Designing an antibody Fv against the Glu S. griseus protease inhibitor

The target is the Glu S. griseus protease inhibitor, a small protein from flowering plants.

Target sequence: MTDVCSDTGKSSWPELVGISGEVAVQIIVRENPKVRSTIVKEGMMVTMDFRCDRVRVWVDKYGIVKDIPQIG

The site spans two stretches of the target, Pro14 to Arg30 and Asp60 to Asp67, together with nearby Glu42, and includes both helices and loops. The binder is an antibody Fv.

Starting heavy and light chains: VH: QVQLKESGPGLVAPSQSLSITCTVSGFSDDDGYINWIRQPPGKGLEWLGMIITDDKAVYNSALKSRLSITKDNSKSQVFLKMNSLQTDDTARYYCARLEIESVYDYYLGYWGQGTLVTVSA VL: DIQMTQTTSSLSASLGDRVTISCRASHDIYNLLNWYQQKPDGTLKLLIYYTSNLYSGVPSRFSGSGSGTDYSLTISNLEQEDVATYFCQQYLNTPRTFGGGTKLEIK

Predicted complex (target, then binder):
């Protein structure tokens, strides 16, 4: 099944759960240069839209990735 | 004064469950990200998982279906539970605290002494 | 999962020797690699973090190097207290995986 963003390359990074969000952002952009990636801290409000060029990295209070980073 | 100490059952029968406690003391802030690692006799180290938040952990996918890592903040204790034990689960089990010093400086800086668990009839 | 391979499981050397322990990752790990020492009594401690940084209190005869998939730990001027098993560990992603270990003995 092709996803909505069929020309974006790698779209999900389940292997990054449990590492530093700062490191995760760097890896994501290196592995898929077509996306921008940002840290989203626990409790932050974010827009509910969908983007093919964005990967949000949700972190806990110490900056550890707590959810699978993915395009959206 | 910083100490991690594992406490486990020693001997467990096959098909039973393992419960090991890591008691954490001496840290001024919080107990940190406690990891579980095991080592079968004569073999290497296998990472089992890490507590992330009070009730969320990340697990080694090869063992995920049998593992549960939980925490009791009031006692500074982290618990490892493993179900459906077999003889090849015989190992020394360690808890260790992940230290995060900077963006790239991540390591298991404090280790417990390890506790031997033998799975035998 | 990222596999870490230490092809030499056992190494024997003389006091004063220089030894090198190799570690290979199945994928580029971008220098996110640590080295741990396990003494014969089972005690584990960190030696080297982020490929080449010496942890506080570790003798300067230990050093680390590498990049990409290939990494190494070097012990110069080998001493009796260096009898131990040495493990590399990647921390790029989960699960954190260790090499199989290299046991160092003095002959």
């Amino acid at each position: 099944m092709t996803d909505v963003c069929s020309d974006t390359g790698k779209s999900s990074w389940p292997e990054l759960v449990g590492i530093s969000g700062e490191v995760a952002v760097q890896i994501i952009v290196r592995e898929n240069p077509k996306v921008r990636s940002t840290i989203v801290k626990e409790g932050m409000m974010v827009t509910m839209d969908f983007r093919c060029d964005r990967v949000r990295v949700w972190v806990d209070k110490y900056g550890i990735v707590k959810d699978i980073p993915q395009i959206g | 004064q910083v100490q991690l100490k594992e406490s486990g059952p020693g001997l467990v029968a096959p098909s039973q469950s393992l419960s090991i406690t890591c008691t954490v003391s001496g840290f001024s802030d919080d107990d940190g990200y406690i990891n579980w690692i095991r080592q079968p006799p004569g073999k290497g180290l296998e990472w089992l998982g890490m507590i992330i938040t009070d009730d969320k952990a990340v697990y080694n996918s090869a063992l995920k279906s049998r593992l549960s890592i939980t925490k009791d903040n009031s006692k500074s204790q982290v618990f490892l539970k493993m179900n459906s034990l077999q003889t090849d689960d015989t190992a020394r089990y360690y808890c260790a605290r992940l230290e995060i010093e900077s963006v790239y400086d991540y390591y298991l800086g404090y280790w417990g002494q390890g506790t031997l668990v033998t799975v035998s009839a | 999962d990222i596999q870490m391979t230490q092809t030499t499981s056992s190494l024997s050397a003389s006091l004063g020797d220089r030894v090198t322990i190799s570690c290979r990752a199945s994928h580029d790990i971008y220098n996110l690699l640590n080295w741990y020492q396990q003494k014969p009594d089972g005690t584990l401690k960190l030696l080297i973090y982020y490929t080449s940084n010496l942890y506080s209190g570790v003798p300067s005869r230990f050093s680390g190097s590498g990049s990409g998939t290939d990494y190494s730990l070097t012990i110069s001027n080998l001493e009796q207290e260096d009898v131990a098993t040495y493990f590399c560990q990647q921390y790029l992603n989960t699960p954190r995986t260790f090499g199989g270990g290299t046991k160092l003995e003095i002959k």

Binder residues are marked heavy or light and numbered sequentially along each chain, not by an antibody scheme. All structures and binding outcomes here are computed predictions, not measurements. Each trial alters the best design so far, called the parent. The starting design has no reliably modelled position on the target.

1. Light leucine 32 to alanine shortens a side chain in CDR-L1, whose contacts cannot be assigned in the starting model. Relative to the parent, is this variant a tighter or a looser binder? It is predicted to be looser, and the parent stays. The variant also lacks a dependable placement, so no contact explains the difference.

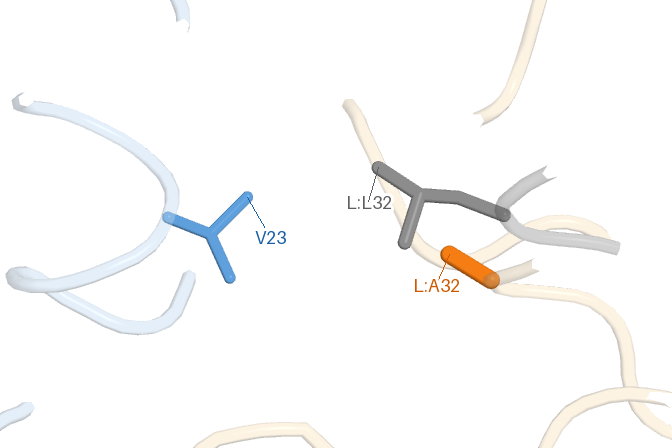
Light leucine 32 to alanine beside target Val23, with the old side chain gray, the new one orange and target residues blue. These views use one predicted model apiece and draw its polar contacts as dashes; only those that persist from model to model count as bonds in the text.

2. Heavy glycine 32 to leucine adds a side chain in CDR-H1, again with no known contacts to lose. Does it sacrifice binding strength? No, predicted strength improves, and the variant becomes the parent. The complex now takes a defined arrangement, although heavy Leu32 makes no consistent contact with the target. The benefit may be indirect: leucine allows fewer backbone shapes than glycine and could steady the loop.

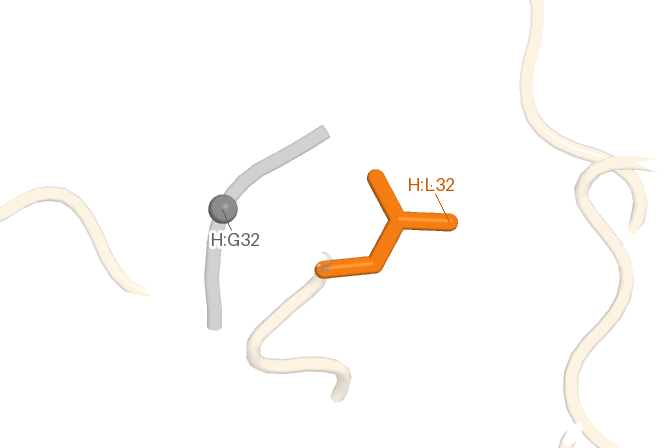
Heavy glycine 32 to leucine, with no target residue near enough to draw.

3. Light threonine 94 to arginine changes a CDR-L3 residue whose backbone hydrogen-bonds to the backbone of target Glu15. Would ordering it give a better binder than the parent? No, a far worse one is predicted, and it is set aside. The model can no longer place the Fv reliably. Arginine might seem a good partner for a glutamate, but the two backbones lie close together here, probably leaving little room for such a long side chain.

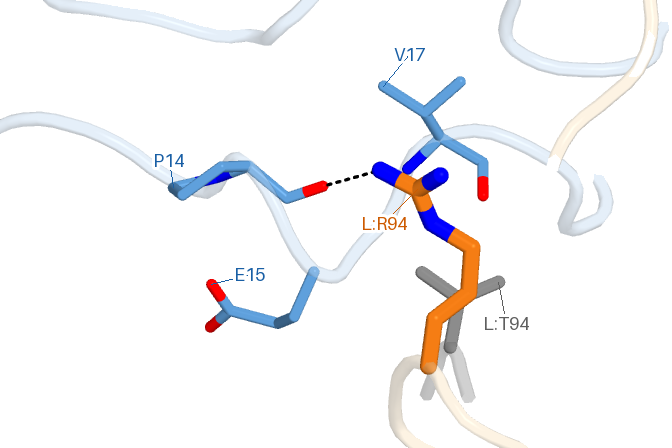
Light threonine 94 to arginine, with target Pro14, Glu15 and Val17.

4. Light tyrosine 30 to phenylalanine removes the hydroxyl from a CDR-L1 ring that rests against target Ile27 and Arg30. Is this likely to harm binding? No, it is predicted to be about neutral, and the parent is kept. The ring still lies against Arg30 but leaves Ile27. Elsewhere, heavy Ile52 loses its packing on target Lys66 and heavy Thr53 its hydrogen bond to target Asp60, while heavy Asp54 is no longer close to the like charge of target Glu42. These shifts may offset one another.

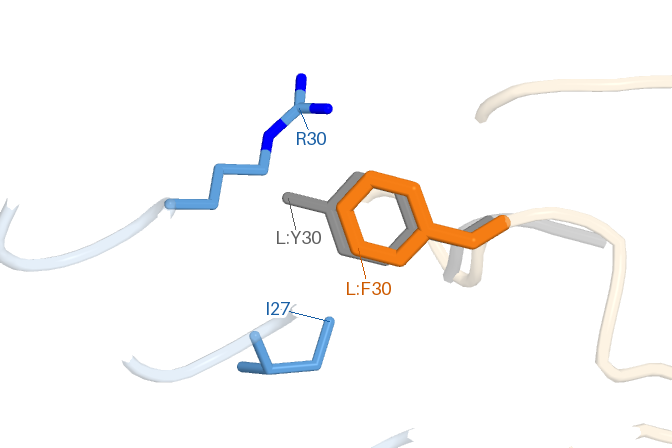
Light tyrosine 30 to phenylalanine, with target Ile27 and Arg30.

5. This trial combines heavy aspartate 54 to glutamate, heavy valine 58 to proline and light tyrosine 91 to phenylalanine. In CDR-H2, Asp54 forms a salt bridge with target Lys66 while sitting near target Glu42, and Val58 touches target Val17. In CDR-L3, Tyr91 grazes target Ile19. Does the variant bind more tightly or more loosely? More loosely, by prediction, so none of the three is kept. Heavy Glu54 and Pro58 retain their predecessors' contacts, but light Phe91 has no lasting one. Heavy Tyr106 also loses its hydrogen bond to target Ser20 and its packing on Ile64, and light Tyr30 leaves target Ile27. The loss cannot be assigned to one substitution.

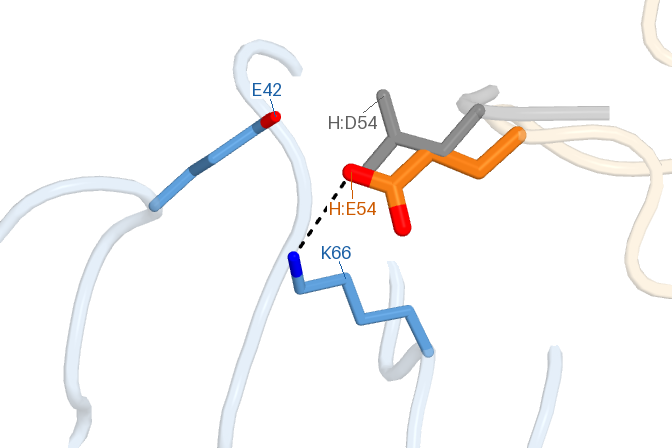
Heavy aspartate 54 to glutamate, with target Glu42 and Lys66.

6. Heavy valine 103 to leucine lengthens a CDR-H3 residue that lies against target Glu22 and makes a backbone hydrogen bond to target Ser20. Does this cost binding strength? Yes, predicted strength falls, and the parent stands. Leucine still touches Glu22, but the bond to Ser20 is gone, as are the salt bridge from heavy Asp54 to target Lys66 and the contact of light Tyr30 with target Ile27. The compact valine probably lets the loop come close enough for its backbone to bond.

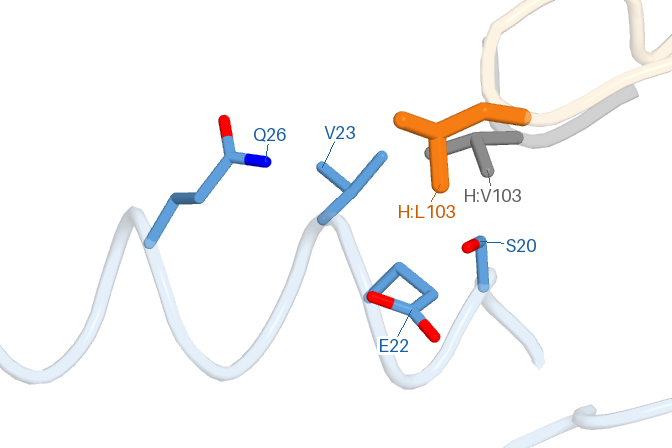
Heavy valine 103 to leucine, with target Ser20, Glu22, Val23 and Gln26.

7. Light leucine 32 to phenylalanine puts a ring where the parent just brushes target Val23. Would ordering this variant deliver a better binder? No, the prediction is for a far worse one, and it is dropped. No convincing arrangement of the complex remains. Since alanine also fared worse, though in the starting design, this position seems to suit a medium-sized hydrophobic side chain.

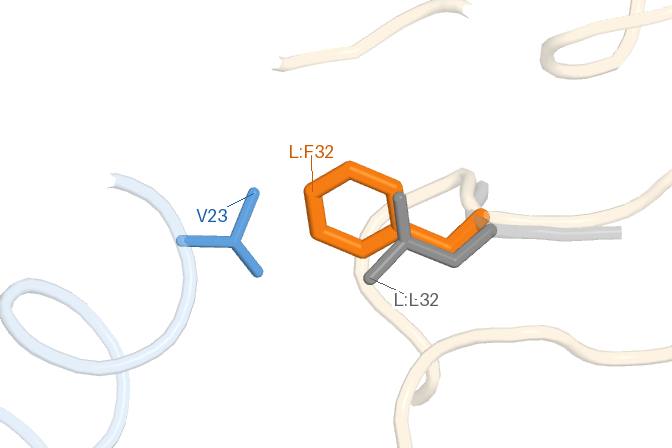
Light leucine 32 to phenylalanine, with target Val23.

8. Heavy tyrosine 104 to glutamine replaces a CDR-H3 ring that covers target Val23 and hydrogen-bonds to target Gln26. Is it likely to be harmful? No, binding is expected to stay about the same, and the parent keeps its tyrosine. Glutamine holds neither contact, which suggests that they contribute little. A contact visible in a model is not necessarily one the complex depends on.

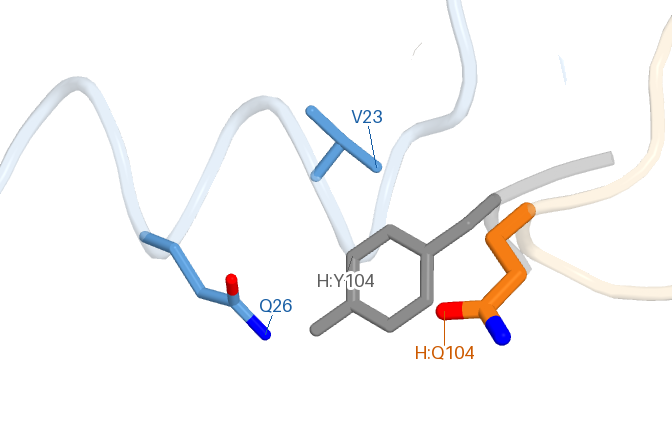
Heavy tyrosine 104 to glutamine, with target Val23 and Gln26.

9. Light arginine 96 to tyrosine changes a CDR-L3 side chain that hydrogen-bonds to the backbone of target Gly18. Is the variant tighter or looser than the parent? It is predicted to be tighter, and is carried forward. Tyrosine keeps the bond, and light Thr94 now also presses against Gly18, although heavy Tyr106 loses its hydrogen bond to target Ser20. A neutral ring may suit this uncharged bit of loop because it supplies the bond without the cost of burying a charge.

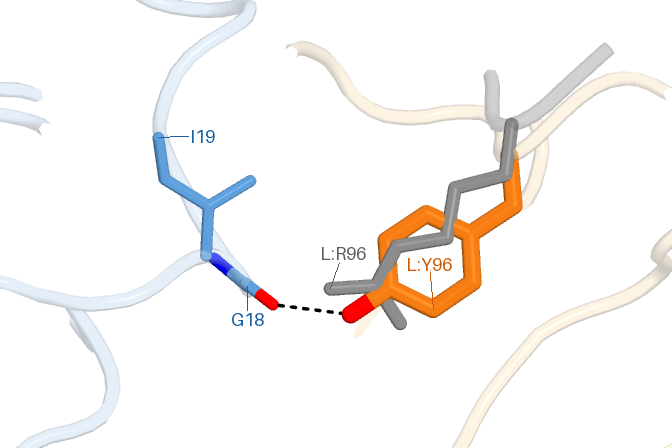
Light arginine 96 to tyrosine, with target Gly18 and Ile19.

10. Heavy isoleucine 52 to arginine alters a CDR-H2 residue that leans on target Lys66. Is binding strength sacrificed? Yes, the predicted loss is large, and the parent is retained. The Fv no longer has a trustworthy position on the target. Isoleucine can pack along the hydrocarbon part of a lysine, whereas arginine probably crowds it and brings two positive charges together.

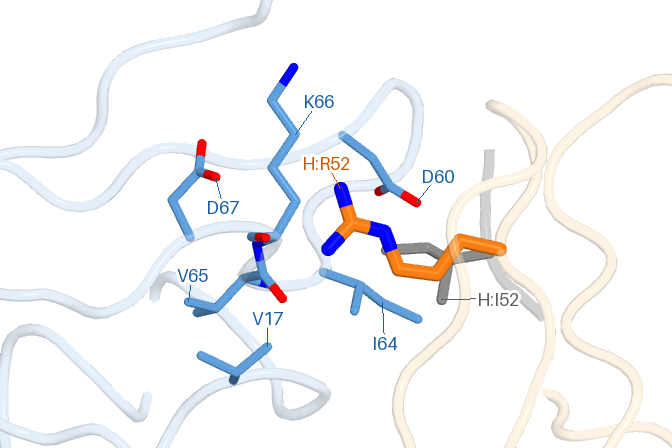
Heavy isoleucine 52 to arginine, laid onto the parent's pose, with target Val17, Asp60, Ile64, Val65, Lys66 and Asp67.

11. Here heavy isoleucine 100 to phenylalanine and heavy tyrosine 104 to phenylalanine, both in CDR-H3, accompany light threonine 94 to serine. Ile100 touches target Ile64, and Tyr104 touches target Val23. Thr94 hydrogen-bonds to the backbone of target Glu15 and Val17 and sits against Gly18. Would this set be a better binder to order? No, it is predicted to be far worse, and all three are discarded. The model finds no dependable placement. Heavy position 104 tolerated glutamine, so added bulk at heavy 100 or the missing methyl at light 94 seems the likelier cause, but neither is tested alone.

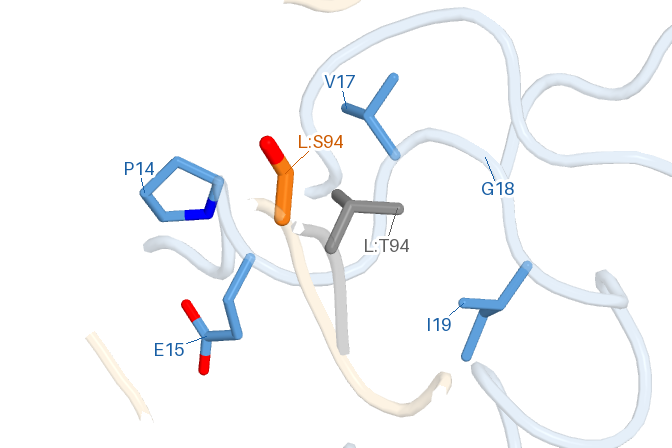
Light threonine 94 to serine, with target Pro14, Glu15, Val17, Gly18 and Ile19.

12. Light tyrosine 30 to phenylalanine is tried on the present parent, where the ring touches only target Arg30. Is it likely to hurt binding? No, it is predicted to help, and the variant becomes the parent. Phenylalanine lies against Arg30 just as tyrosine did, so the contacts do not explain the gain. The same substitution was neutral in trial 4, before light Tyr96 was present, which suggests that its effect depends on the rest of the design.

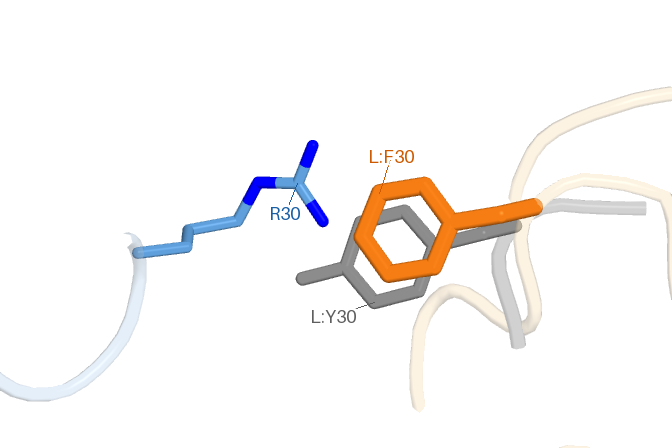
Light tyrosine 30 to phenylalanine, with target Arg30.

13. Heavy lysine 56 to tyrosine replaces a CDR-H2 residue that forms a salt bridge with target Asp67. Does that make for a tighter or a looser binder? A far looser one is predicted, and the parent is unchanged. The modelled complex becomes too uncertain to read contacts from. Tyrosine cannot supply the positive charge, so the salt bridge is probably an important anchor, though the ring may also fit poorly.

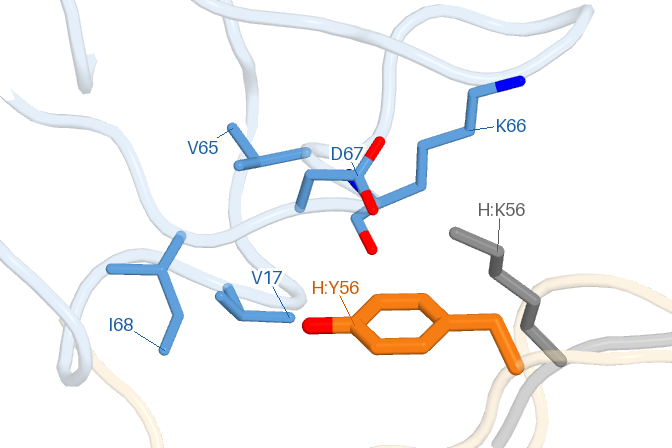
Heavy lysine 56 to tyrosine, laid onto the parent's pose, with target Val17, Val65, Lys66, Asp67 and Ile68.

14. This trial joins heavy tyrosine 106 to leucine, light phenylalanine 30 to tyrosine and light asparagine 93 to isoleucine. Tyr106, in CDR-H3, lies against target Ser20 and Ile64. Phe30 touches target Arg30, and Asn93, in CDR-L3, touches target Glu15. Does the combination give up binding strength? No, computed strength rises, and all three are carried forward. Heavy Leu106 keeps only the Ser20 contact, light Ile93 stays against Glu15, and the restored light Tyr30 both packs against Arg30 and hydrogen-bonds to it. That bond may help, as may isoleucine lying along the glutamate's carbon chain, but the credit belongs to the set.

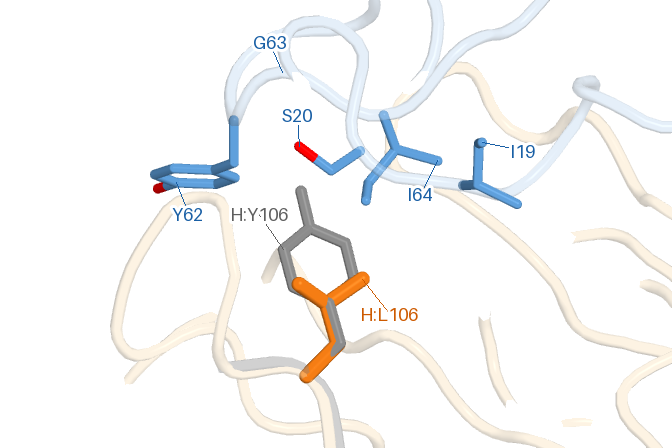
Heavy tyrosine 106 to leucine, with target Ile19, Ser20, Tyr62, Gly63 and Ile64.

15. Heavy tyrosine 33 to tryptophan comes with light isoleucine 93 to glutamate and light threonine 94 to valine. Tyr33, in CDR-H1, hydrogen-bonds to target Asp60 and nestles against Asp60, Tyr62 and Ile64. Ile93 touches target Glu15, while Thr94 bonds to the backbone of target Glu15 and Val17 and contacts Gly18. Would ordering these give a better binder? No, a far worse one is expected, and the parent stays. The Fv loses its well-defined position. Any of the three could be responsible: tryptophan is bulkier and lacks tyrosine's hydroxyl, glutamate sets a negative charge beside Glu15, and valine has no hydroxyl to offer the target's backbone.

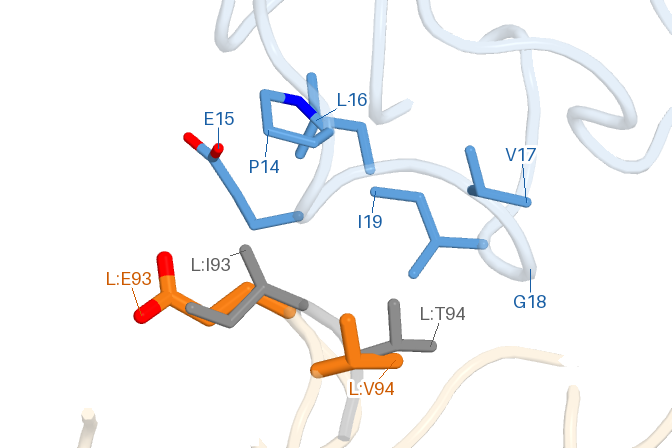
Light threonine 94 to valine and light isoleucine 93 to glutamate, with target Pro14, Glu15, Leu16, Val17, Gly18 and Ile19.

16. Heavy aspartate 105 to methionine changes a CDR-H3 residue with no persistent target contact. Is this likely to harm binding? No, it is predicted to be beneficial, and the variant becomes the parent. Methionine makes no persistent contact either, so the interface offers no direct explanation. Removing a negative charge near a site with several acidic residues may help, or the loop may simply sit better.

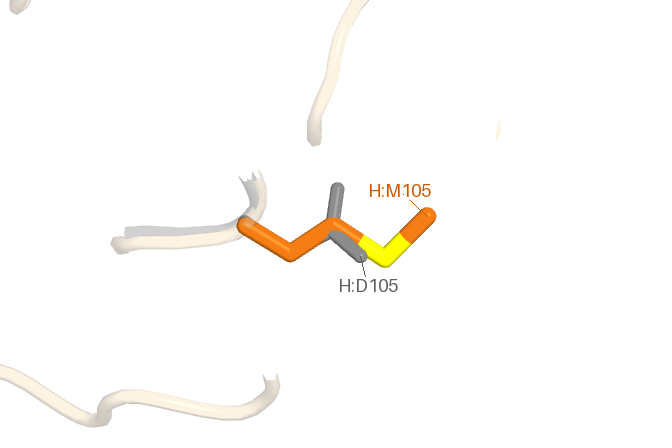
Heavy aspartate 105 to methionine, with no target residue near enough to draw.

The design from trial 16 is the best overall. It is predicted to bind far better than the start, with a confidently modelled interface. It differs from the start by heavy Leu32, Met105 and Leu106 and light Ile93 and Tyr96.

Final heavy and light chains: VH: QVQLKESGPGLVAPSQSLSITCTVSGFSDDDLYINWIRQPPGKGLEWLGMIITDDKAVYNSALKSRLSITKDNSKSQVFLKMNSLQTDDTARYYCARLEIESVYMLYLGYWGQGTLVTVSA VL: DIQMTQTTSSLSASLGDRVTISCRASHDIYNLLNWYQQKPDGTLKLLIYYTSNLYSGVPSRFSGSGSGTDYSLTISNLEQEDVATYFCQQYLITPYTFGGGTKLEIK

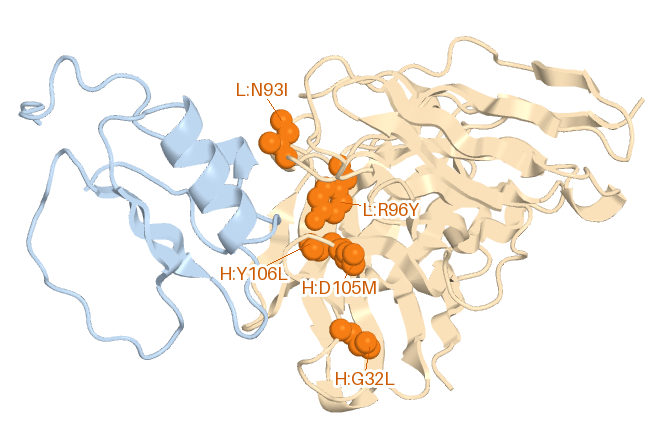
The whole final complex, with the target pale blue, the binder pale orange and the side chains that differ from the start as orange spheres.

What does this target want from a binder? Along target Asp60 to Asp67, the predictions favor matched charges around close packing. Heavy Lys56 pairs with Asp67, heavy Asp54 with Lys66 despite nearby Glu42, and heavy Asp31 with Lys61. Heavy Tyr33 and Thr53 offer hydrogen bonds to Asp60, while heavy Ile52 and Ile100 lie against Lys66 and Ile64. Of these positions, only 52 and 56 are tested singly, and they appear to need an aliphatic side chain and a positive one, respectively.

Along target Glu15 to Ser20, the predictions favor neutral residues that bond to the exposed backbone or bond through their own: threonine at light 94, tyrosine at light 96 and a compact valine at heavy 103. Toward target Val23 and Arg30, they favor a medium hydrophobic residue at light 32 and an aromatic ring at light 30, while heavy 104 seems less demanding. Away from direct contact, they favor leucine over glycine at heavy 32 and methionine over aspartate at heavy 105. They argue against arginine at heavy 52 or light 94, larger side chains at heavy 103 or light 32, and trading the lysine at heavy 56 for an uncharged ring.